Side-chain edits in a nanobody against a cupin domain-containing protein

The target is a cupin domain-containing protein from the Terrabacteria group: MRGGAHGLRADLLRHRNPAETTRRRARSQFPSRKDGDCVQPSARSRQGADQILIPRIDTRLIKIGTAIESPQTGERLIFLSTADSSNGQLFQAELIVKPGPYVVRSHIHPSQEERFVVLEGVYGYQIGNRTGVAQPGEALVCPVGVSHSQWNGGQGILRILYEHRPALTSAEIFFETQFGLSRDGKLSRTGDIKLLQGAVLLQEVGDFIRPSSPPIYVQNALFPMLAAIGRMRGYRARYRKYAIRPA

The starting binder is a nanobody: QVQLVESGGGMVQPGGSLRLSCAASGFTFSKFPMAWVRRAPGKGPEWVSTIMGPEANTYYADSVKGRFTISRDNAKNTLYLQMNSLKPEDTALYYCARRGGFGFDLGGGGYDYWGQGTQVTVSS

Modelled complex:
């Protein structure tokens, strides 16, 4: 039962924001190399995975075409591209949403652009300060770090093509756990992840998703403490029974 | 700055009708999904109805389907609940609520702002 106010100290403030760390790395881009080696985009960046780490083929790979369901939210997700299948370039899934009162709560993706293409139905959204709807054939982009929320705005089934660039394994873990909790009836009555469960999950997948509030520096001070409590109560970021297994 | 103010409650006999209103201010009302939630004596909060935004699709708890109608007037920033064929078990404090808040449930049930509530009493 210690914990407490000491966790909010200078350590968290010194981790002011990722941009400070990114700026330090970006300094190595100094144009001390002025010549014709304009820094070429690493369209071949996939060699990083080939040259440094070669993932072993194993039973943890999500098979493309696998579907998972979330009964409490009325959602079904079909994996079309994963971090492994796209070498980190694209997460893509078809999301199918039954009519219902479920609203995806406001959140951000701190490292990824998110894209939605409406295939069927009416997509309700708030992206930043703009609230609207999208019809079949329309596409929406949520830039990195922009808060957003969405829902089925129509009377029928909503189908969207859902994409993140780059692909993070954290996204797959998030959906595995959220949808698994839903199948066990462990989400709240509004379909939301409960606080202690969410705090534990964020320690694993916070590079993919964060709630829009409270401010990030408050989250960084509070959620590790809540996660410690959550782990003592038996909450986990992943559960073996929810693992998405190869066929 | 977000304010939700309910009105229209009162006493009625079984079988009677009431229309609740909720005046909203401090946000772009027309775009947000809104709900009615009630709290009966000795019970916890119970979801009654939701109206989505911007298309006004409506959803109801089984206990009120066919008797209650949720609606909104976006020009007046007002949410309504028409309650017909009232029963004694509809007696409760009725709250207007806005969907929102943290991505996790902090005890607010997925609603970030609530009104003060308006009392509905159905008794003979």
């Amino acid at each position: 039962m210690r914990g407490g106010a000491h966790g909010l100290r200078a350590d968290l403030l010194r981790h002011r924001n990722p941009a400070e760390t990114t700026r330090r790395r970006a300094r190595s881009q100094f144009p001390s190399r002025k010549d014709g080696d304009c820094v070429q985009p690493s369209a071949r960046s996939r060699q990083g995975a080939d040259q440094i780490l070669i993932p072993r083929i194993d039973t943890r790979l999500i098979k493309i075409g696998t579907a998972i369901e979330s009964p409490q939210t009325g959602e079904r997700l079909i994996f079309l591209s994963t971090a492994d299948s796209s070498n980190g370039q694209l997460f893509q899934a078809e999301l199918i949403v039954k009519p219902g009162p479920y609203v995806v709560r406001s959140h951000i993706h701190p490292s990824q652009e998110e894209r939605f293409v409406v295939l069927e139905g009416v997509y309700g959204y708030q992206i930043g300060n703009r609230t609207g709807v999208a019809q079949p054939g329309e596409a929406l982009v949520c830039p990195v770090g922009v808060s957003h929320s969405q829902w089925n705005g129509g009377q029928g089934i909503l189908r969207i093509l859902y994409e993140h660039r780059p692909a993070l394994t954290s996204a797959e873990i998030f959906f595995e756990t959220q949808f698994g909790l839903s199948r066990d009836g462990k989400l709240s009555r509004t379909g939301d992840i409960k606080l202690l469960q969410g705090a534990v999950l964020l320690q694993e997948v916070g590079d993919f998703i964060r709630p829009s509030s409270p401010p990030i520096y408050v989250q960084n001070a509070l959620f590790p403490m809540l996660a410690a409590i959550g782990r003592m109560r038996g909450y986990r970021a992943r559960y073996r029974k929810y693992a998405i297994r190869p066929a | 700055q977000v304010q939700l103010v309910e009105s229209g409650g009162g006493m009625v006999q079984p079988g009677g009708s009431l229309r609740l209103s909720c005046a909203a201010s401090g946000f772009t009302f027309s775009k947000f999904p809104m709900a009615w939630v009630r709290r009966a004596p000795g019970k916890g909060p119970e979801w009654v109805s939701t109206i989505m935004g911007p298309e006004a699709n409506t959803y109801y708890a089984d206990s009120v389907k066919g008797r209650f109608t949720i609606s909104r007037d976006n020009a007046k920033n007002t949410l309504y609940l028409q309650m017909n064929s009232l029963k004694p078990e509809d007696t409760a404090l009725y709250y207007c609520a806005r969907r929102g808040g943290f991505g996790f449930d902090l005890g607010g049930g997925g609603y970030d702002y609530w009104g003060q509530g308006t009392q509905v009493t159905v008794s003979s």

Numbering runs sequentially along each chain and follows no antibody scheme. The binder's CDR1 and CDR2 lie against target strands carrying Gln126, Thr131 and Trp151, and against neighbouring loops at Pro101 and Gln155. CDR3 hydrogen-bonds to target Arg105 and reaches a largely helical, hydrophobic patch formed by target Leu195, Gly198, Leu202, Pro211 and Phe223.

All structures here are computer models, and binding effects are predicted from them rather than measured. Each candidate is built on and compared with the template, meaning the best design so far.

The first candidate carries Lys31Asn and Gly110Ile. In CDR1, Lys31 rests on target Thr131, while Gly110 in CDR3 grazes target Arg105, Thr190 and Asp192. Given these edits, the model expects diminished binding, so the template stays. No reliable binding geometry emerges, leaving no contacts to explain the loss.

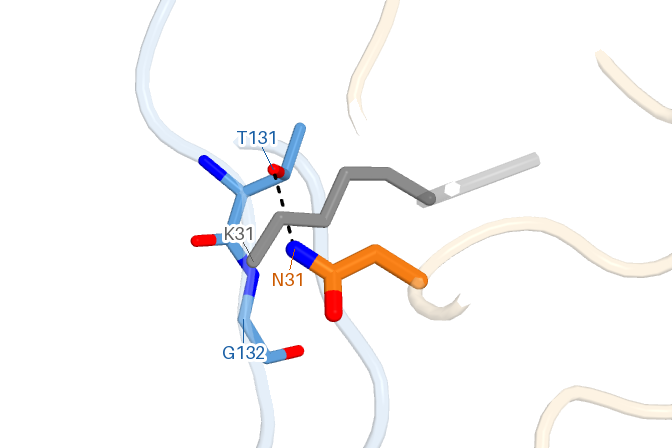
Lys31Asn beside target Thr131 and Gly132, with the old side chain gray, the new one orange and target residues blue. In every panel, a dashed line is a polar contact in that particular model; the discussion ignores those that don't recur across predictions.

Next come Arg98Ser and Phe104Asp, both in CDR3. Arg98 has no stable target contact, whereas Phe104 occupies the hydrophobic patch. The resulting complex is predicted to be tighter, and this becomes the template. Ser98 has no steady partner either, and Asp104 lies against target Ser188. The binder shifts, its Glu55 gaining contact with target Gly153 and a hydrogen bond to Gln155, while its Asp105 releases target Ser188 and Ile193. The CDR2 gains may compensate for leaving the patch, but the contacts do not fully explain the result.

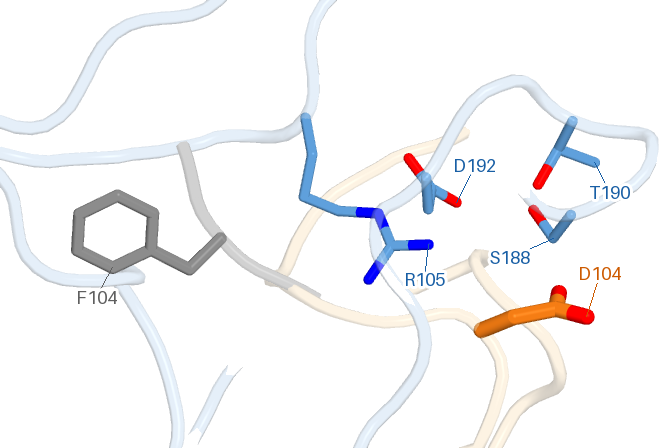
Phe104Asp near target Arg105, Ser188, Thr190 and Asp192, with the old binder laid onto the new pose.

Thr28Pro is paired with Ser98Arg. Thr28 in CDR1 only brushes target Thr131, and Ser98 holds nothing on the target. In the model, this variant binds far less strongly, and it is dropped. The binder moves, setting Pro28 against target Thr131 and Arg98 just within reach of target Gln126. Proline may constrain CDR1 unfavorably, although the two edits are not separated.

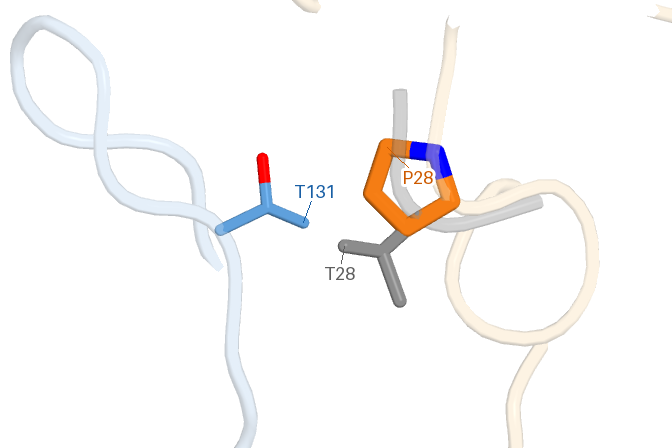
Thr28Pro beside target Thr131.

The next candidate combines Met52Ile and Arg99Gly. Met52 in CDR2 lies across target Pro101 and Trp151, and Arg99 in CDR3 skims target Val103 and Arg105. Our model suggests that the pair severely hinders recognition, and neither edit is kept. The binder cannot be placed with confidence. Branched isoleucine may fit poorly where flexible methionine lay, and glycine may loosen CDR3.

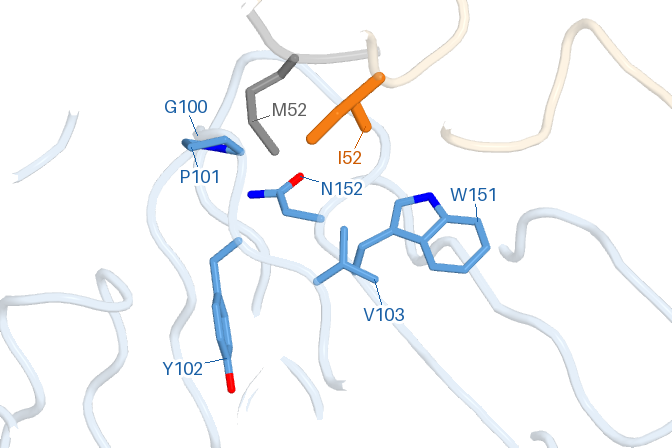
Met52Ile among target Pro101, Tyr102, Val103 and Trp151.

Met52Ile is then tried with Arg99Leu, altering the same contacts with target Pro101, Trp151, Val103 and Arg105. Predicted affinity goes down sharply, so the template stands. Again there is no dependable pose. Retaining a sizeable side chain at binder position 99 offers no rescue, which leaves both the isoleucine and the lost arginine under suspicion.

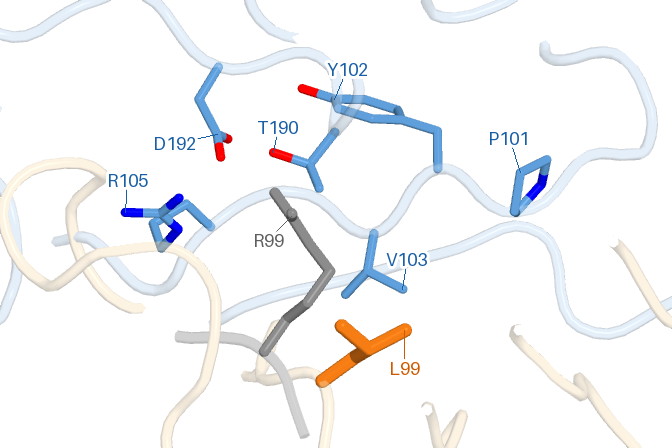
Arg99Leu near target Val103, Arg105 and Thr190, with the variant laid onto the earlier design's pose.

Phe32Pro and Glu55Asp alter CDR1 and CDR2 together. Phe32 leans on target Gln126, Thr131 and Trp151, while Glu55 hydrogen-bonds to target Gly153 and Gln155. Given this pair, the model expects greatly diminished binding, and it is set aside. No convincing complex forms. Proline removes an aromatic ring and a backbone amide hydrogen, and aspartate shortens the acid's reach, so either could be responsible.

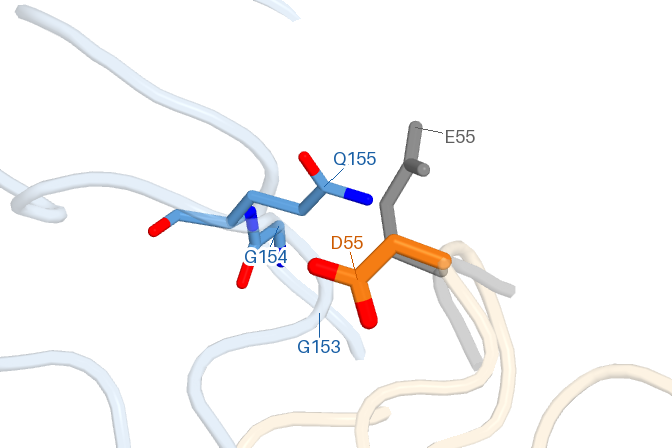
Glu55Asp beside target Gly153, Gly154 and Gln155, with the variant laid onto the earlier design's pose.

Lys31Leu comes with Ser98Arg. In this template Lys31 touches target Gly132, and Ser98 lacks a steady partner. The modelled complex is likely tighter, and both edits are carried forward. In a shifted pose, Leu31 covers target Thr131 and Gly132, while Arg98 only grazes target Gln126. A nonpolar side chain plausibly suits this strand surface, though the credit cannot be divided. Arg98 is evidently tolerable, which points toward Pro28 in the earlier pairing.

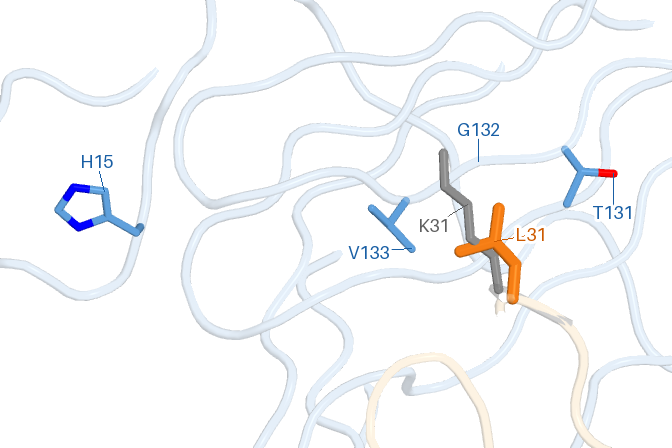
Lys31Leu against target Thr131, Gly132 and Val133.

Phe32Tyr and Met52Ile change two residues that both contact target Trp151, with Phe32 also on target Gln126 and Thr131, and Met52 on target Pro101. The variant is predicted to bind much less strongly and is discarded. Its placement is too uncertain to show whether the added hydroxyl does any harm beyond the isoleucine.

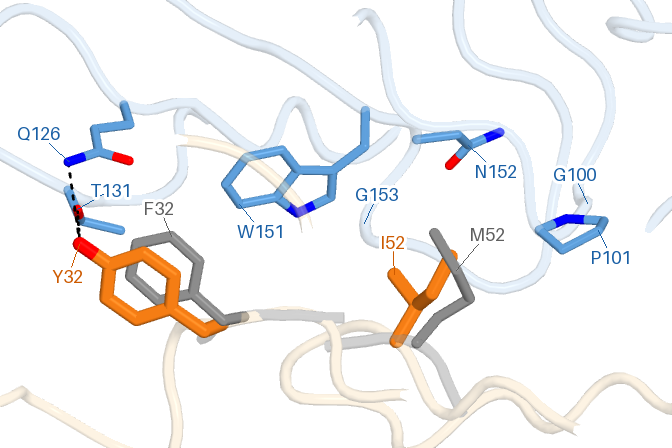
Met52Ile and Phe32Tyr around target Pro101, Gln126, Thr131 and Trp151.

Met52Ile is next joined by Asp104Phe. Met52 spans target Pro101 and Trp151, while Asp104 now makes no lasting contact. The model suggests that recognition suffers greatly, and the template is unchanged. Phe104 regains target Gly198, Pro211 and Phe223, and Ile52 keeps methionine's partners. However, the binder shifts, and target Trp151 loses both its contact with binder Phe32 and its hydrogen bond to the backbone of binder Gly53. Branching close to the backbone at position 52 may disturb this whole cluster.

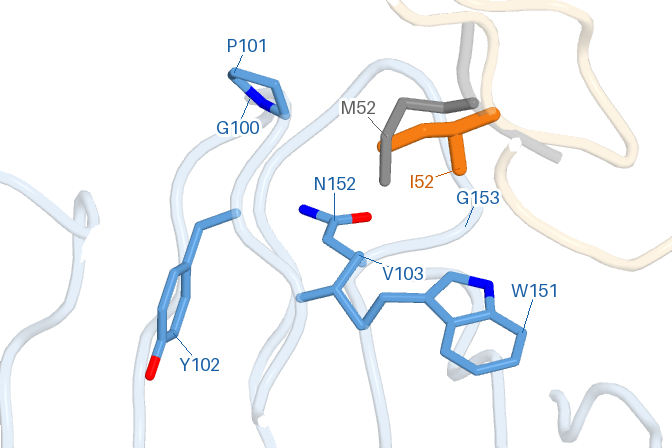
Met52Ile with target Pro101, Trp151, Asn152 and Gly153.

Gly100Leu and Gly109Gln add side chains to CDR3. Binder Gly100 sits at the edge of target Val103, Ser106 and Ser149, and the Gly109 backbone hydrogen-bonds to target Thr190. Predicted affinity falls steeply, so both glycines stay. The model settles on no clear arrangement. The loop may need glycine's small size or backbone freedom at one or both positions.

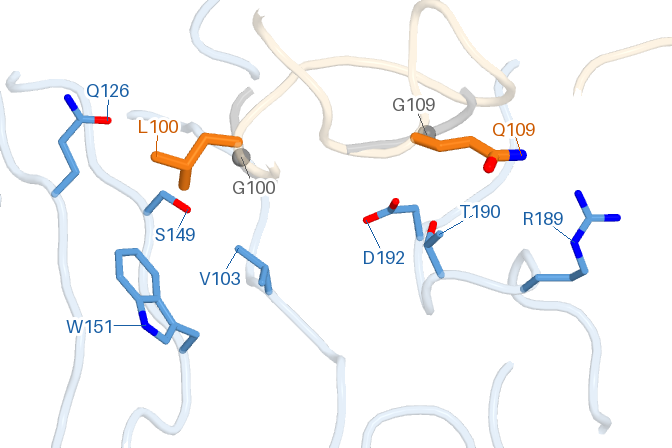
Gly109Gln and Gly100Leu near target Val103, Ser149, Arg189 and Thr190.

Met52Ala, made alone, trims the side chain lying on target Pro101 and Trp151. Given this edit, the model expects much weaker binding, and methionine is retained. No trustworthy pose remains. Here the loss belongs to position 52 alone: alanine is probably too short to span a surface that methionine's long, unbranched chain can follow.

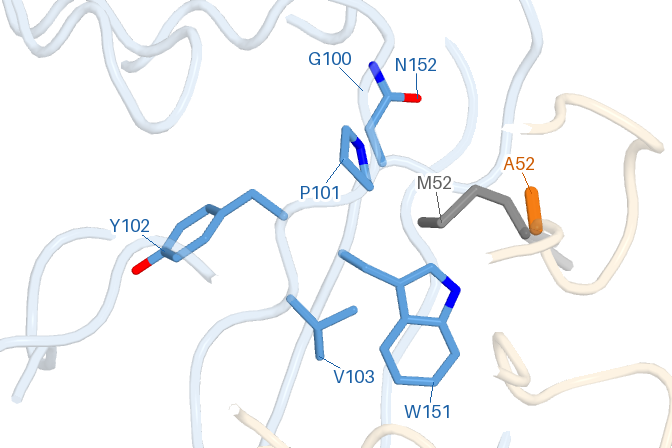
Met52Ala by target Pro101 and Trp151, with the variant laid onto the earlier design's pose.

Phe32Asp is combined with Thr50Met. Phe32 contacts target Gln126, Thr131 and Trp151, and Thr50 in CDR2 meets target Pro101. The complex is predicted to be far looser, and the candidate is dropped. Met50 still touches target Pro101, but Asp32 holds only target Thr131, with a hydrogen bond. The shifted binder gains a salt bridge from its Arg99 to target Asp192, apparently too little to offset the lost aromatic packing or the added bulk at position 50.

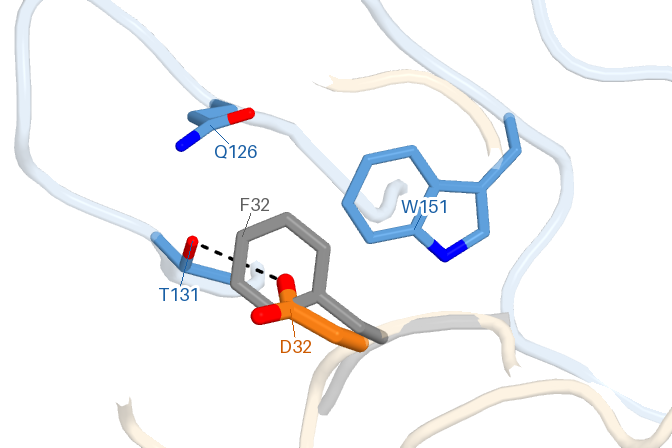
Phe32Asp with target Gln126, Thr131 and Trp151.

Leu31Ile reshapes the side chain resting on target Thr131 and Gly132. By the model's estimate, this variant binds more strongly, and it becomes the template. Ile31 keeps both contacts, adds target Val133 and hydrogen-bonds through its backbone to target Trp151. Binder Pro54 gains target Val122, although binder Glu55 loses a hydrogen bond to target Gln155. Since leucine and isoleucine are isomers, the gain probably reflects a better shape for the strand.

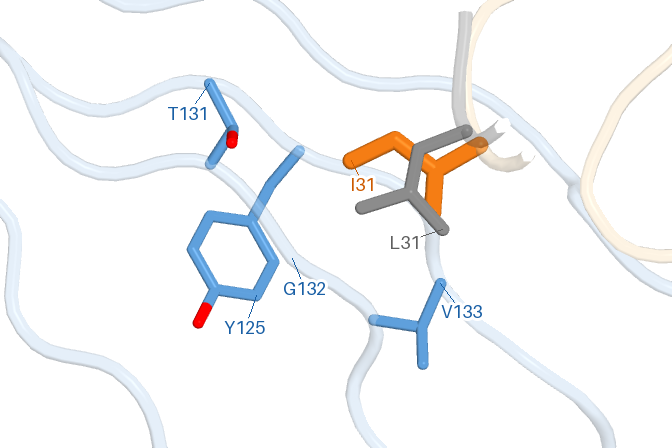
Leu31Ile against target Thr131, Gly132 and Val133.

Phe102Ser and Asp104Phe edit two CDR3 residues that only brush the target, at Ser106 and Arg105 respectively. Our model suggests that the pair enhances recognition, and both edits are kept. As the pose adjusts, Ser102 hydrogen-bonds to target Arg105, Ser212 and Ser213, and Phe104 settles on target Ile193, Gly198, Leu202, Pro211 and Phe223. The backbones of binder Gly100 and Gly101 also engage target Arg105. A small polar residue may let the loop lie close while the ring covers the patch, but neither edit is tested alone.

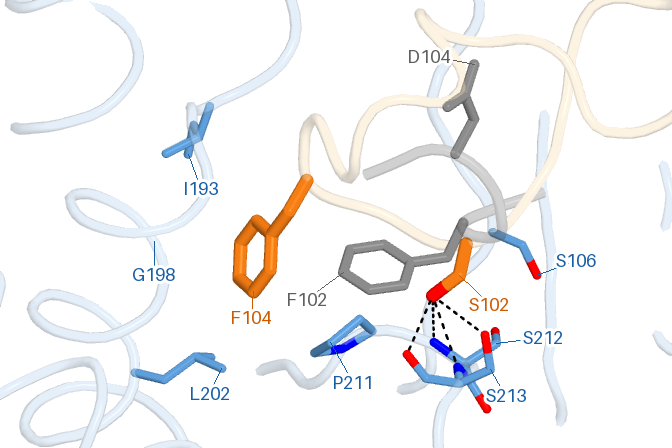
Phe102Ser and Asp104Phe among target Ile193, Gly198, Leu202, Pro211, Ser212 and Ser213.

Ser102Leu is tried with Leu106Lys. Ser102 bonds to target Arg105, Ser212 and Ser213, and Leu106, also in CDR3, rests on target Leu195. Predicted affinity goes down, and the template holds. Leu102 merely skims target Ser106, and Lys106 finds no stable partner. Losing the hydroxyl and putting a charge beside a hydrophobic surface could each contribute.

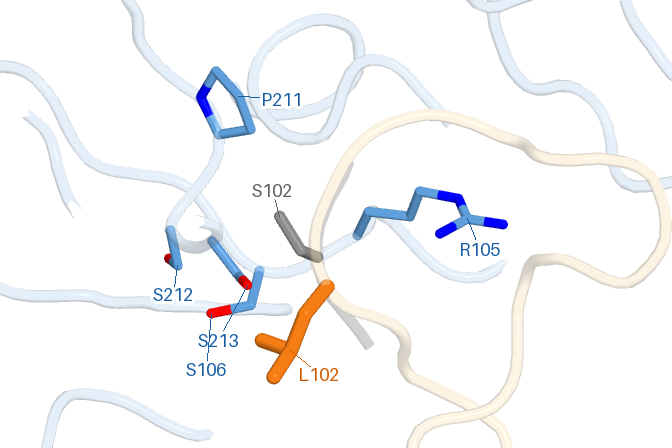
Ser102Leu near target Arg105, Ser106, Ser212 and Ser213.

Arg99Leu and Gly100Asp change neighbours in CDR3. Arg99 now hydrogen-bonds to the backbone of target Pro101 and lies against target Val103 and Thr190, while the binder's Gly100 backbone bonds to target Arg105. Given these edits, the model expects diminished binding, and they are not kept. In the shifted complex, Leu99 retains only target Val103 and Asp100 makes only glancing contacts. The lost hydrogen bonds are a likely cause.

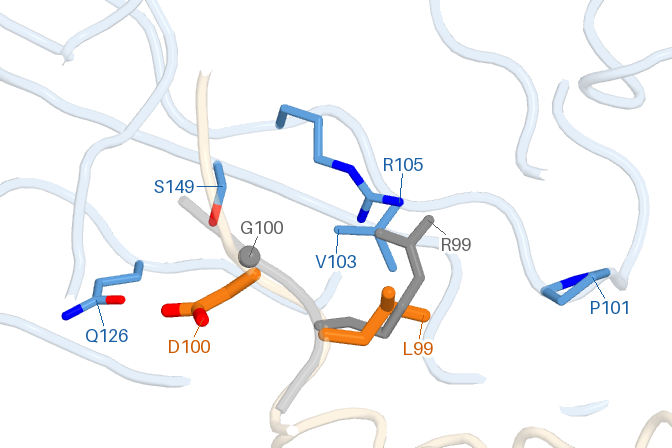
Arg99Leu and Gly100Asp near target Pro101, Val103 and Arg105, with the old binder laid onto the new pose.

The best design of the series differs from the start only by Lys31Ile and Phe102Ser, since positions 98 and 104 return to their starting residues. Its interface is modelled with confidence, and it is predicted to bind far better than the start: QVQLVESGGGMVQPGGSLRLSCAASGFTFSIFPMAWVRRAPGKGPEWVSTIMGPEANTYYADSVKGRFTISRDNAKNTLYLQMNSLKPEDTALYYCARRGGSGFDLGGGGYDYWGQGTQVTVSS

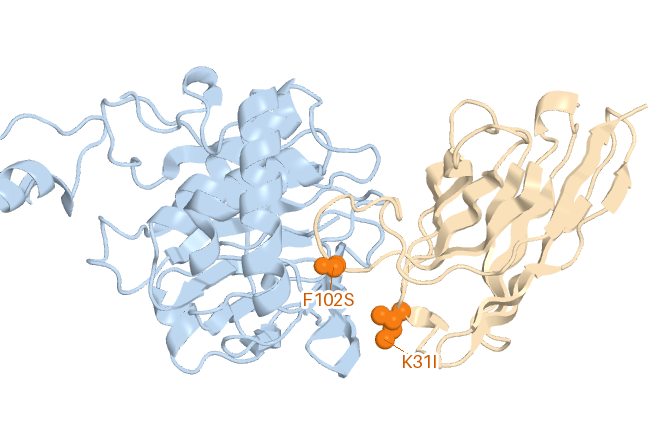
The whole final complex, with the target pale blue, the binder pale orange and the side chains that differ from the start as orange spheres.

The predictions favor a binder that packs closely around target Trp151 and Pro101 and along the Thr131 strand. That means isoleucine at binder position 31 and methionine at 52, the two choices supported by single edits, along with phenylalanine at 32. In CDR3 they favor arginine at 99 and glycine at 100 for hydrogen bonds to target Pro101 and Arg105, and a small hydroxyl side chain at 102 for target Ser212 and Ser213. Phenylalanine at 104 and leucine at 106 cover the hydrophobic patch, although a design with aspartate at 104 can also rank well.

The predictions argue against shortening position 52 and, less certainly because the edits come in pairs, against branching it, putting proline in CDR1, replacing binder Phe32, enlarging the CDR3 glycines or charging position 106. In these models, contacts gained elsewhere do not make up for disturbed packing around target Trp151.